Researcher: The target is a single-stranded DNA-binding protein from Burkholderiales: MIDGLVAGRLYGEAERRTDRAGKAYSLAKVRASTAEGEVLFVNVIAFDDDLCASLHRLRDGDSVALSGSLNPRVWTDKQGNARPALDMVAHRLISMPISDAEQ

The starting design is an antibody Fv: VH: QVQLVQSGAEVKKPGASVKVSCKASGYSITNHNIHWVRQAPGQGLEWIGEFLSLKSITNYNEKFKSKATMTVDTSTNTAYMELSSLRSEDTAVYYCASINRNLPPERLEYWGQGTLVTVSS VL: DIQMTQSPSSLSASVGDRVTITCSASSSVSKLYWYQQKPGKAPKLLIYDASTLQSGVPSRFSGSGSGTDYTFTISSLQPEDIATYYCQQDHDSSYTFGQGTKVEIK

This is the structural model for those sequences.
Amino acid sequence: MIDGLVAGRLYGEAERRTDRAGKAYSLAKVRASTAEGEVLFVNVIAFDDDLCASLHRLRDGDSVALSGSLNPRVWTDKQGNARPALDMVAHRLISMPISDAEQ
Amino acid sequence: QVQLVQSGAEVKKPGASVKVSCKASGYSITNHNIHWVRQAPGQGLEWIGEFLSLKSITNYNEKFKSKATMTVDTSTNTAYMELSSLRSEDTAVYYCASINRNLPPERLEYWGQGTLVTVSS
Amino acid sequence: DIQMTQSPSSLSASVGDRVTITCSASSSVSKLYWYQQKPGKAPKLLIYDASTLQSGVPSRFSGSGSGTDYTFTISSLQPEDIATYYCQQDHDSSYTFGQGTKVEIK
């Protein structure tokens, strides 16, 4: 299990889903940069109700930090080049907004 | 290069089941989300559901939740949709389509050729 | 569920005409897409995010709108544009298509 923290900006809005059993979950994408400046779109899924509620309060471009389990993947772009991808099952939101909380 | 190739036409009697396949080539199906859409003869498009490759989770249109079952076999790079308890109104062309989940904004960029399922007594 | 209503349901126009199709949602939607479908073929994505052309789509196709009201335009109708056109919404990953607009040449 690779666990880690991803810090970046929310891309678009978090989206609600319901599985066949009726359990709600949320999907999000986090635009994150490597130390070398390469941009990745981290594919995030969240199952915890409180975490999902927090994600849905965010808007496109908001700063976000999430901790959870990571799964690296490789995909092939239209030019045939191998590209990195990163999937996350998020467990916690690490609060970033100063305006929403007292320091 | 990138293709979705579906299984051939099926003729079924009411009450039977059918399993439609959708084989991806030119990319790994684990990097896409697979959608299923149907079109009854002379009618519009109707979204059935999506298979999210992240955690292999499904999201169904409520209308089809008890009718359709979507699965993926990563070893053969093939998506499947099984339709149960077929009725004459399930006669339609069934399309698979996919979204590259690594290249936003997400959009239904790739479509299979469609599979006609005919349900007649 | 969000209902998508296209207008008109069919139209007939001459080569070179400007063609306009509207799509109205029963409530505000997050994203809006336009597809072209020729007889016997799968739908083809033309426009995503209401106004962005998919790669390889001719510039005579355009889209606009927000919230509940969206417009699709063919600036100069060509013979190869004979097809049925569909809008599709994506709100909380509930995907709903409009009923389609059939475009024919006079």

How does it sit?

Modeller: Binder residues carry H: or L: for the heavy or light chain, numbered sequentially along each, and target residues have no prefix. CDR-H2 lays H:Leu52, H:Leu54 and H:Ile57 across a hydrophobic patch formed by Tyr25, Leu27, Ile45 and Phe47. CDR-H3 pairs H:Arg101 with Asp87 and H:Glu106 with Lys29, and places H:Asn102 against Trp75. The heavy framework holds Arg20, while CDR-L3 meets Arg16 and Arg17. All structures and binding outcomes here are computed predictions, not measurements.

Researcher: What happens with H:N31D and H:N102D?

Modeller: The pair is expected to help, and this variant becomes the reference, the design that further mutations build on and are compared with. Both aspartates stay against Trp75 and gain salt bridges to Arg73. H:Asp102 keeps the hydrogen bond to Asn43, while the bond from H:Asp31 shifts from the backbone of Val74 to that of Thr76. Pairing with Arg73 probably outweighs bringing a negative charge near Asp87.

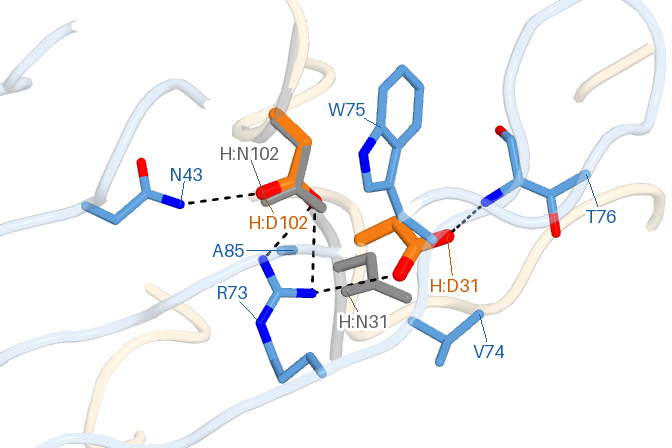
H:N102D and H:N31D near Asn43, Arg73 and Trp75, with old side chains gray, new ones orange and target residues blue. Here and below, any dashes link polar atoms that lie close in one sampled model; the text follows the consensus of the predictions, so the two can differ.

Researcher: And H:D31F with L:K31Y?

Modeller: Predicted affinity is much lower. H:Phe31 rests on Val74 and Trp75 but gives up the Arg73 salt bridge and the Thr76 hydrogen bond. L:Tyr31 loses the lysine's salt bridge to Glu15 and only grazes the target. The two rings apparently repay little of the lost polar contact.

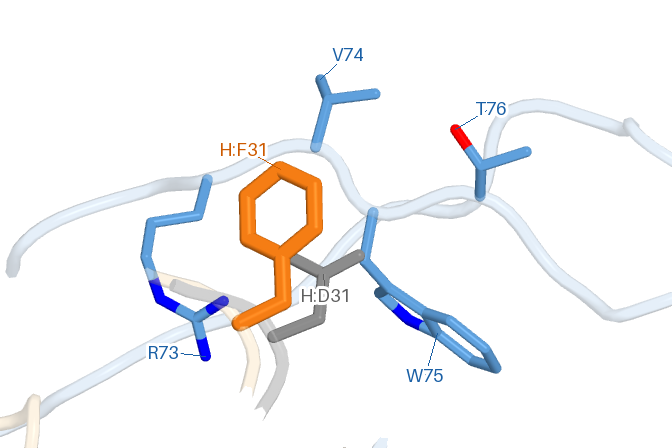
H:D31F beside Arg73, Val74, Trp75 and Thr76.

Researcher: What about H:K55G, H:R101I and H:P104A?

Modeller: That variant is predicted to bind worse. H:Gly55 has no side chain to reach Val89, and H:Ala104 keeps Tyr11 and Phe41 but loses Lys29. H:Ile101 preserves the backbone hydrogen bonds to Lys29 and Asn43, yet cannot pair with Asp87. Any of these losses could contribute.

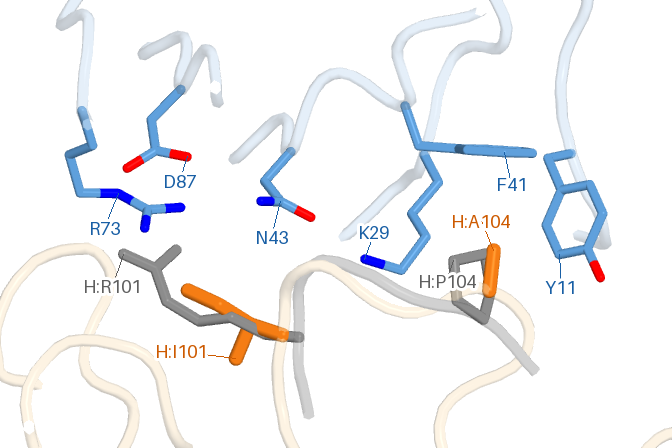
H:R101I and H:P104A with Tyr11, Lys29, Phe41 and Asp87.

Researcher: How do H:D102W and H:P105S fare?

Modeller: Predicted affinity is higher, so both enter the reference. H:Trp102 trades the aspartate's polar bonds for broad contact with Asn43, Arg73, Trp75, Ala85, Leu86 and Asp87, and removes a negative charge beside Asp87. H:Ser105 hydrogen-bonds to Tyr11, which proline only brushes. These gains seem to outweigh H:Asp31 losing its Arg73 salt bridge and H:Pro104 leaving Lys29.

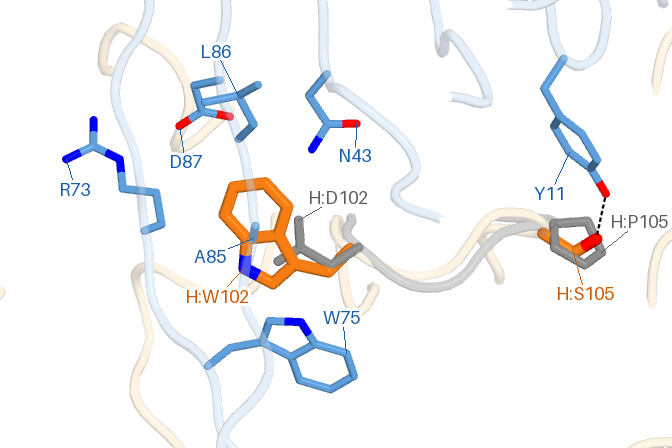
H:D102W and H:P105S among Tyr11, Arg73, Trp75 and Asp87.

Researcher: What comes of H:R101I with L:D92S?

Modeller: Together they are expected to hurt. Isoleucine again keeps the backbone bonds and forfeits the Asp87 salt bridge. L:Ser92 hardly reaches Arg16, where the aspartate both packs and bonds to the backbone. A new backbone hydrogen bond from H:Thr30 to Arg73 does not appear to compensate.

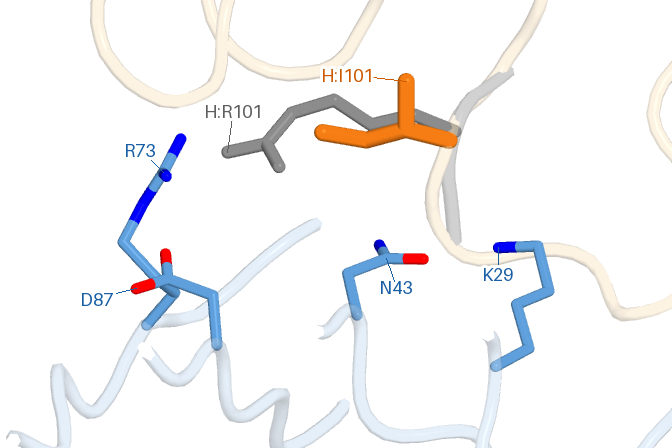
H:R101I with Lys29, Asn43, Arg73 and Asp87.

Researcher: Suppose the mutations are H:D31I and H:L103H.

Modeller: The design is predicted to bind far worse. H:Ile31 touches Arg73 as well as Trp75, but H:His103 loses the backbone hydrogen bond to Lys29. Elsewhere, the bonds from H:Ser105 to Tyr11 and L:Asp92 to Arg16 disappear and CDR-H2 contacts rearrange, suggesting a disturbance that spreads across the interface.

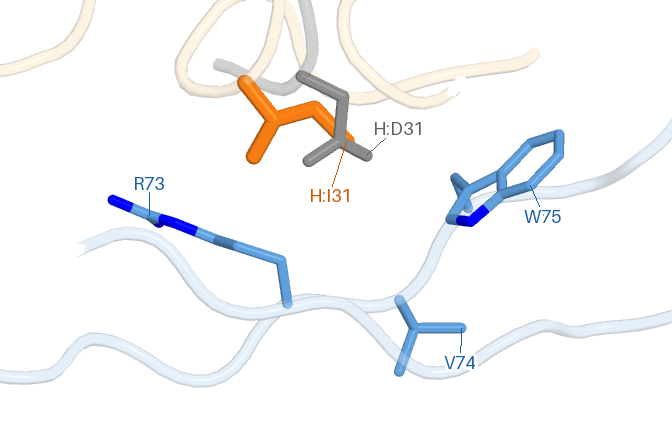
H:D31I near Arg73, Val74 and Trp75, with the old binder laid onto the new pose.

Researcher: What do H:L103E, L:D90G and L:Y95F do?

Modeller: They are expected to help, and all three are carried forward. L:Gly90 removes an acid near Glu15, plausibly easing repulsion, and L:Phe95 settles against Arg17, which the tyrosine only skims. H:Glu103 loses the backbone bond to Lys29 and lies loosely near that lysine and Lys78, where a negative charge may suit. CDR-H2 also gains contact with Asp19 and hydrogen bonds to Thr18 and Tyr25. No single mutation can take the credit.

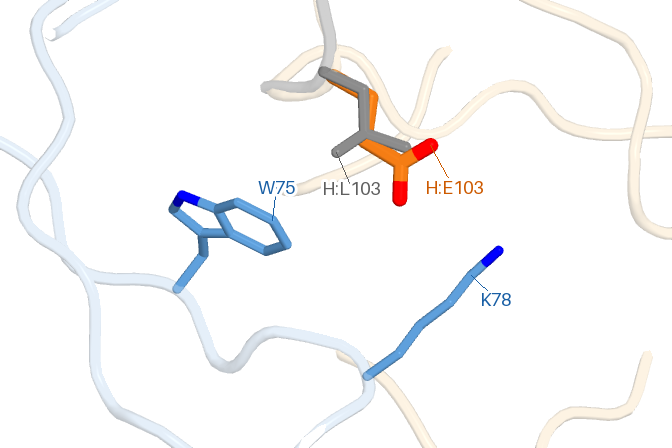
H:L103E near Trp75 and Lys78.

Researcher: How about H:D31E, H:L52N and H:R101I?

Modeller: Predicted affinity drops sharply. H:Glu31 slips away from Trp75, polar H:Asn52 leaves Tyr25 and Leu27, and H:Ile101 lacks the Asp87 salt bridge. H:Lys55 picks up Asp87 instead but lets go of Val89, while H:Leu54 loses Asn43 and Ile45. Much of the hydrophobic contact is gone, which likely adds to the cost.

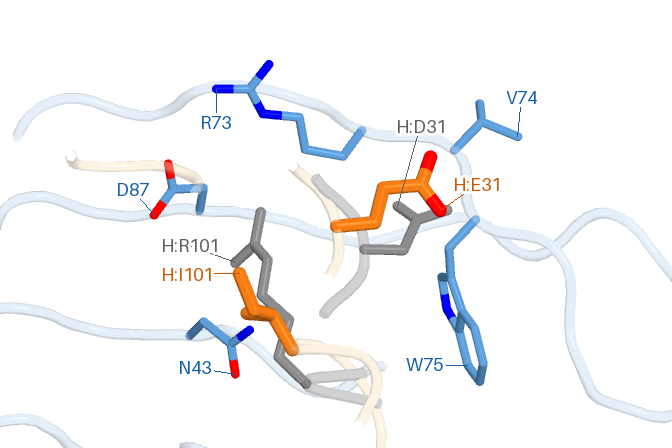
H:R101I and H:D31E with Arg73, Trp75 and Asp87.

Researcher: And three glycines, H:N59G, H:E106G and L:S93G?

Modeller: This set is predicted to bind worse. H:Gly59 gives up packing against Arg17 and the hydrogen bond to the Thr18 backbone, and H:Gly106 loses Lys29 entirely. L:Gly93 gains a backbone bond to Arg16, apparently too little in return. Glycines may also make the loops more flexible and costlier to order.

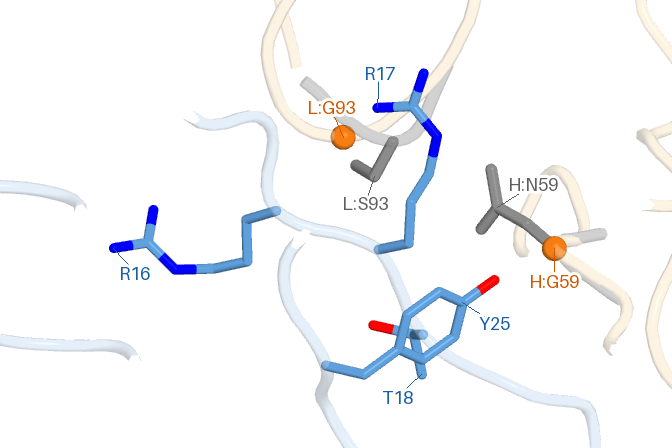
H:N59G and L:S93G beside Arg16, Arg17, Thr18 and Tyr25.

Researcher: What is the effect of H:T58I with H:W102M?

Modeller: It is expected to hurt. Methionine reaches Arg73 and Trp75 but not Asn43 or the stretch from Ala85 to Asp87, so a slender chain seems a poor substitute for the broad indole ring. H:Ile58 also loses the backbone bond to Tyr25. The returning salt bridge between H:Asp31 and Arg73 does not appear to cover the losses.

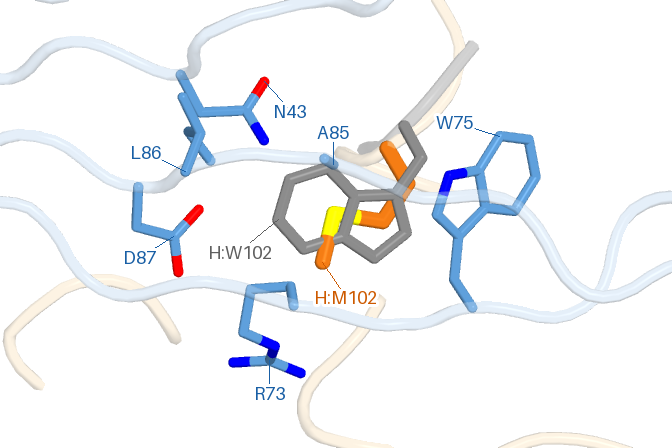
H:W102M among Asn43, Arg73, Trp75, Ala85, Leu86 and Asp87.

Researcher: Where do H:S105A and H:E106Q leave things?

Modeller: Predicted affinity is about the same, and the reference stays. Alanine drops the Tyr11 hydrogen bond, and glutamine still leans on Lys29 without a salt bridge. Neither bond looks essential, although a new salt bridge from H:Glu103 to Lys78 may mask their loss.

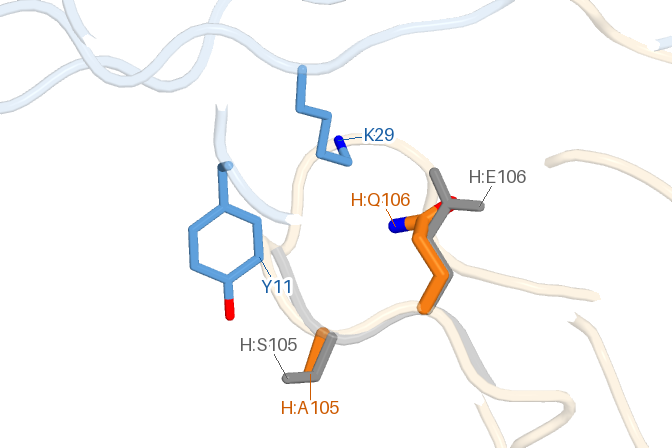
H:E106Q and H:S105A with Tyr11 and Lys29.

Researcher: What about H:L52Y, H:N100D and H:P104Q?

Modeller: The combination is predicted to bind worse. H:Tyr52 keeps Leu27 but loses Tyr25, H:Asp100 remains peripheral, and H:Gln104 adds a hydrogen bond to Tyr11 while retaining the proline's packing partners. Heavy-chain contacts with Thr18, Asp19 and Arg20 also fall away, so the cost may lie in how CDR-H2 is seated.

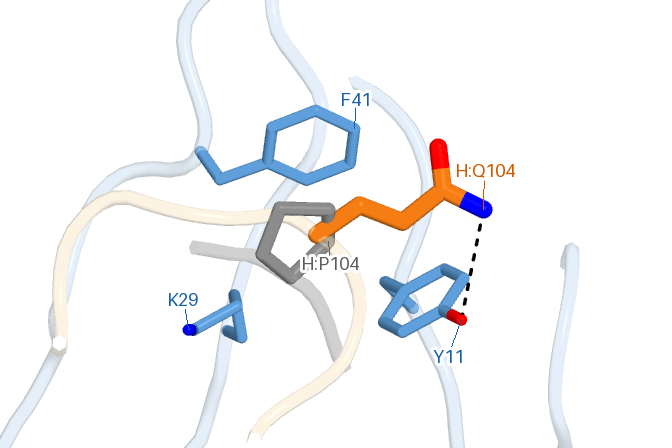
H:P104Q beside Tyr11, Lys29 and Phe41.

Researcher: How does a variant with H:T58L, H:N59Q and H:N100W compare?

Modeller: Its predicted affinity is far lower. H:Trp100 gains packing against Trp75, but H:Leu58 and H:Gln59 lose the hydrogen bonds to Tyr25 and Thr18. Their neighbours loosen too: H:Glu50 no longer packs against Arg17, H:Leu52 against Tyr25, or H:Ile57 against Asp19. One aromatic contact seems unable to offset such a wide loss.

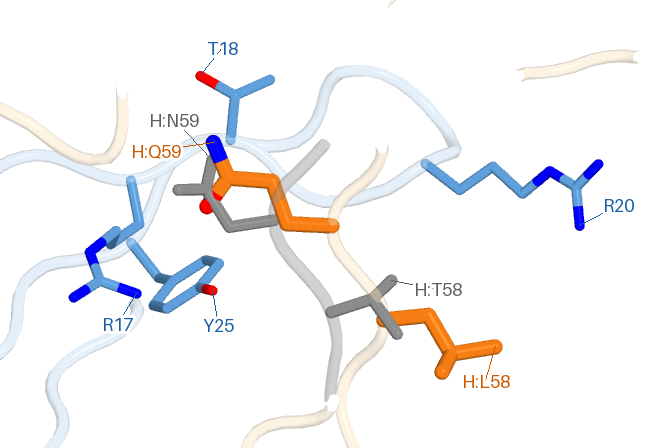
H:N59Q and H:T58L near Arg17, Thr18, Arg20 and Tyr25.

Researcher: And H:L52N together with H:N59Q?

Modeller: Those are expected to hurt. H:Asn52 keeps only a faint touch on Leu27, where leucine covers both it and Tyr25. H:Gln59 still meets Arg17 but misses the Thr18 backbone, perhaps because its extra carbon misplaces the amide.

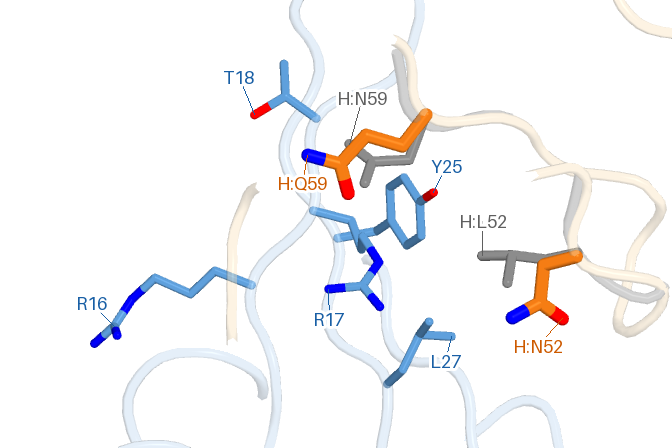
H:N59Q and H:L52N with Arg17, Thr18, Tyr25 and Leu27.

Researcher: What follows from H:L54I and H:T58A?

Modeller: Binding is predicted to be essentially unchanged, so neither is kept. H:Ile54 holds the leucine's contacts with Asn43, Ile45 and Asp87 and adds Val44. H:Ala58 loses the backbone bond to Tyr25. Either both changes are minor or they cancel.

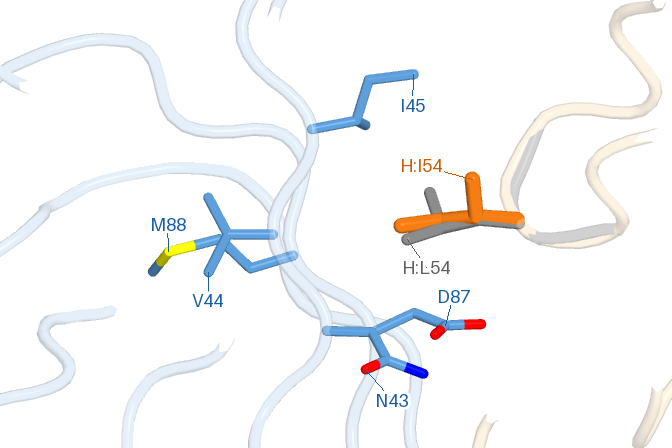
H:L54I against Asn43, Val44, Ile45 and Asp87.

Researcher: How about H:Y110R with L:K31T?

Modeller: They are expected to make little difference, and the reference stands. H:Tyr110 only brushes Lys78, and the arginine finds no lasting partner. L:Thr31 loses the Glu15 salt bridge, which suggests that this pairing is dispensable here.

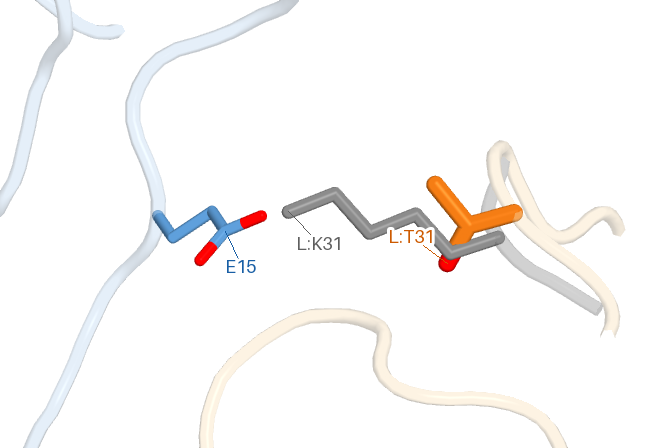
L:K31T beside Glu15.

Researcher: What if H:T58I is combined with H:R101I?

Modeller: The variant is predicted to bind much worse. The Tyr25 backbone bond and the Asp87 salt bridge both go, along with the contacts of H:Ile57 with Asp19 and H:Thr69 with Arg20. Since the H:Ala58 variant tolerates losing the Tyr25 bond, the missing arginine or the bulk of H:Ile58 is the likelier cause.

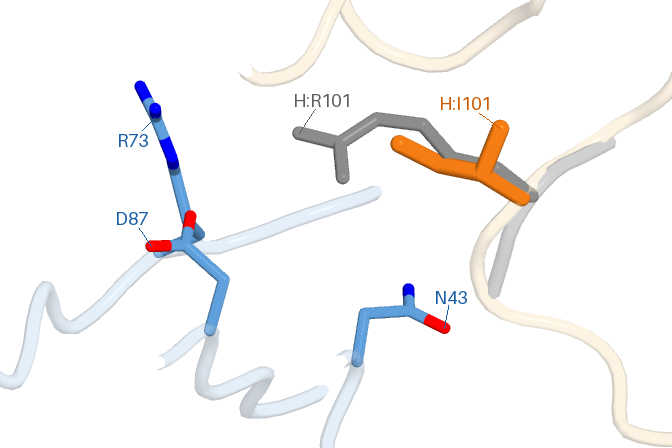
H:R101I near Asn43, Arg73 and Asp87.

Researcher: And H:R101L, H:P104V and H:R107H?

Modeller: These are expected to hurt greatly. H:Leu101 keeps the backbone bonds but cannot pair with Asp87, while H:Val104 still lies on Tyr11 and Phe41. H:His107 removes a like charge near Lys78, yet any relief seems outweighed by the lost salt bridge and by CDR-H2 losing contacts with Tyr25 and Asp19.

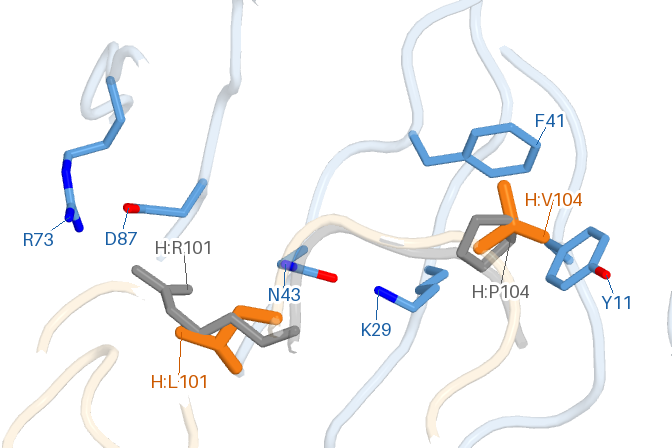
H:R101L and H:P104V with Tyr11, Phe41, Asn43 and Asp87.

Researcher: Which design comes out best overall?

Modeller: The one carrying H:N31D, H:N102W, H:L103E, H:P105S, L:D90G and L:Y95F. It is predicted to bind far better than the start, with a confidently modelled interface.

Its sequence is: VH: QVQLVQSGAEVKKPGASVKVSCKASGYSITDHNIHWVRQAPGQGLEWIGEFLSLKSITNYNEKFKSKATMTVDTSTNTAYMELSSLRSEDTAVYYCASINRWEPSERLEYWGQGTLVTVSS VL: DIQMTQSPSSLSASVGDRVTITCSASSSVSKLYWYQQKPGKAPKLLIYDASTLQSGVPSRFSGSGSGTDYTFTISSLQPEDIATYYCQQGHDSSFTFGQGTKVEIK

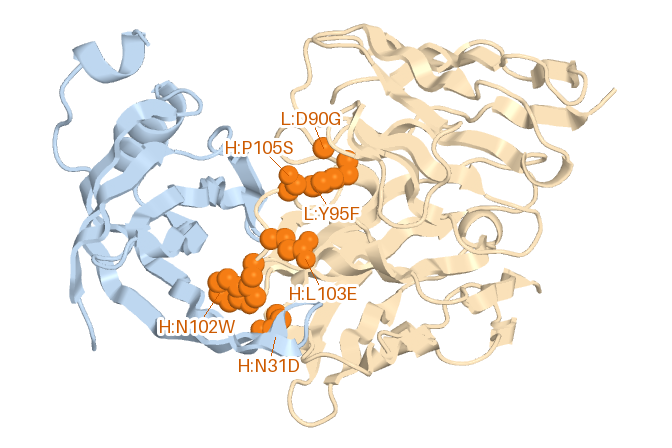
The whole final complex, with the target pale blue, the binder pale orange and side chains that differ from the start as orange spheres.

Researcher: So what does this target want from a binder?

Modeller: In CDR-H3, the predictions favor a positive H:Arg101 facing Asp87 and a broad aromatic H:Trp102 spanning Asn43, Arg73, Trp75 and Ala85 to Asp87. In CDR-H2, they favor aliphatic side chains such as H:Leu52, H:Leu54 and H:Ile57 on the hydrophobic patch, with the short amide of H:Asn59 bonding to Thr18. Around these, the favored design keeps H:Asp31 beside Trp75, H:Pro104 on Tyr11 and Phe41, and H:Glu50 and L:Phe95 on Arg17, with no acid facing Glu15.

The predictions argue against an aliphatic replacement for H:Arg101, a bulkier one for H:Thr58, and the substitutions tried for H:Asp31, H:Leu52 and H:Asn59. The salt bridges to Glu15 and Lys29 and the hydrogen bond to Tyr11 look more negotiable. Because every variant combines mutations, these preferences remain inferences about each position.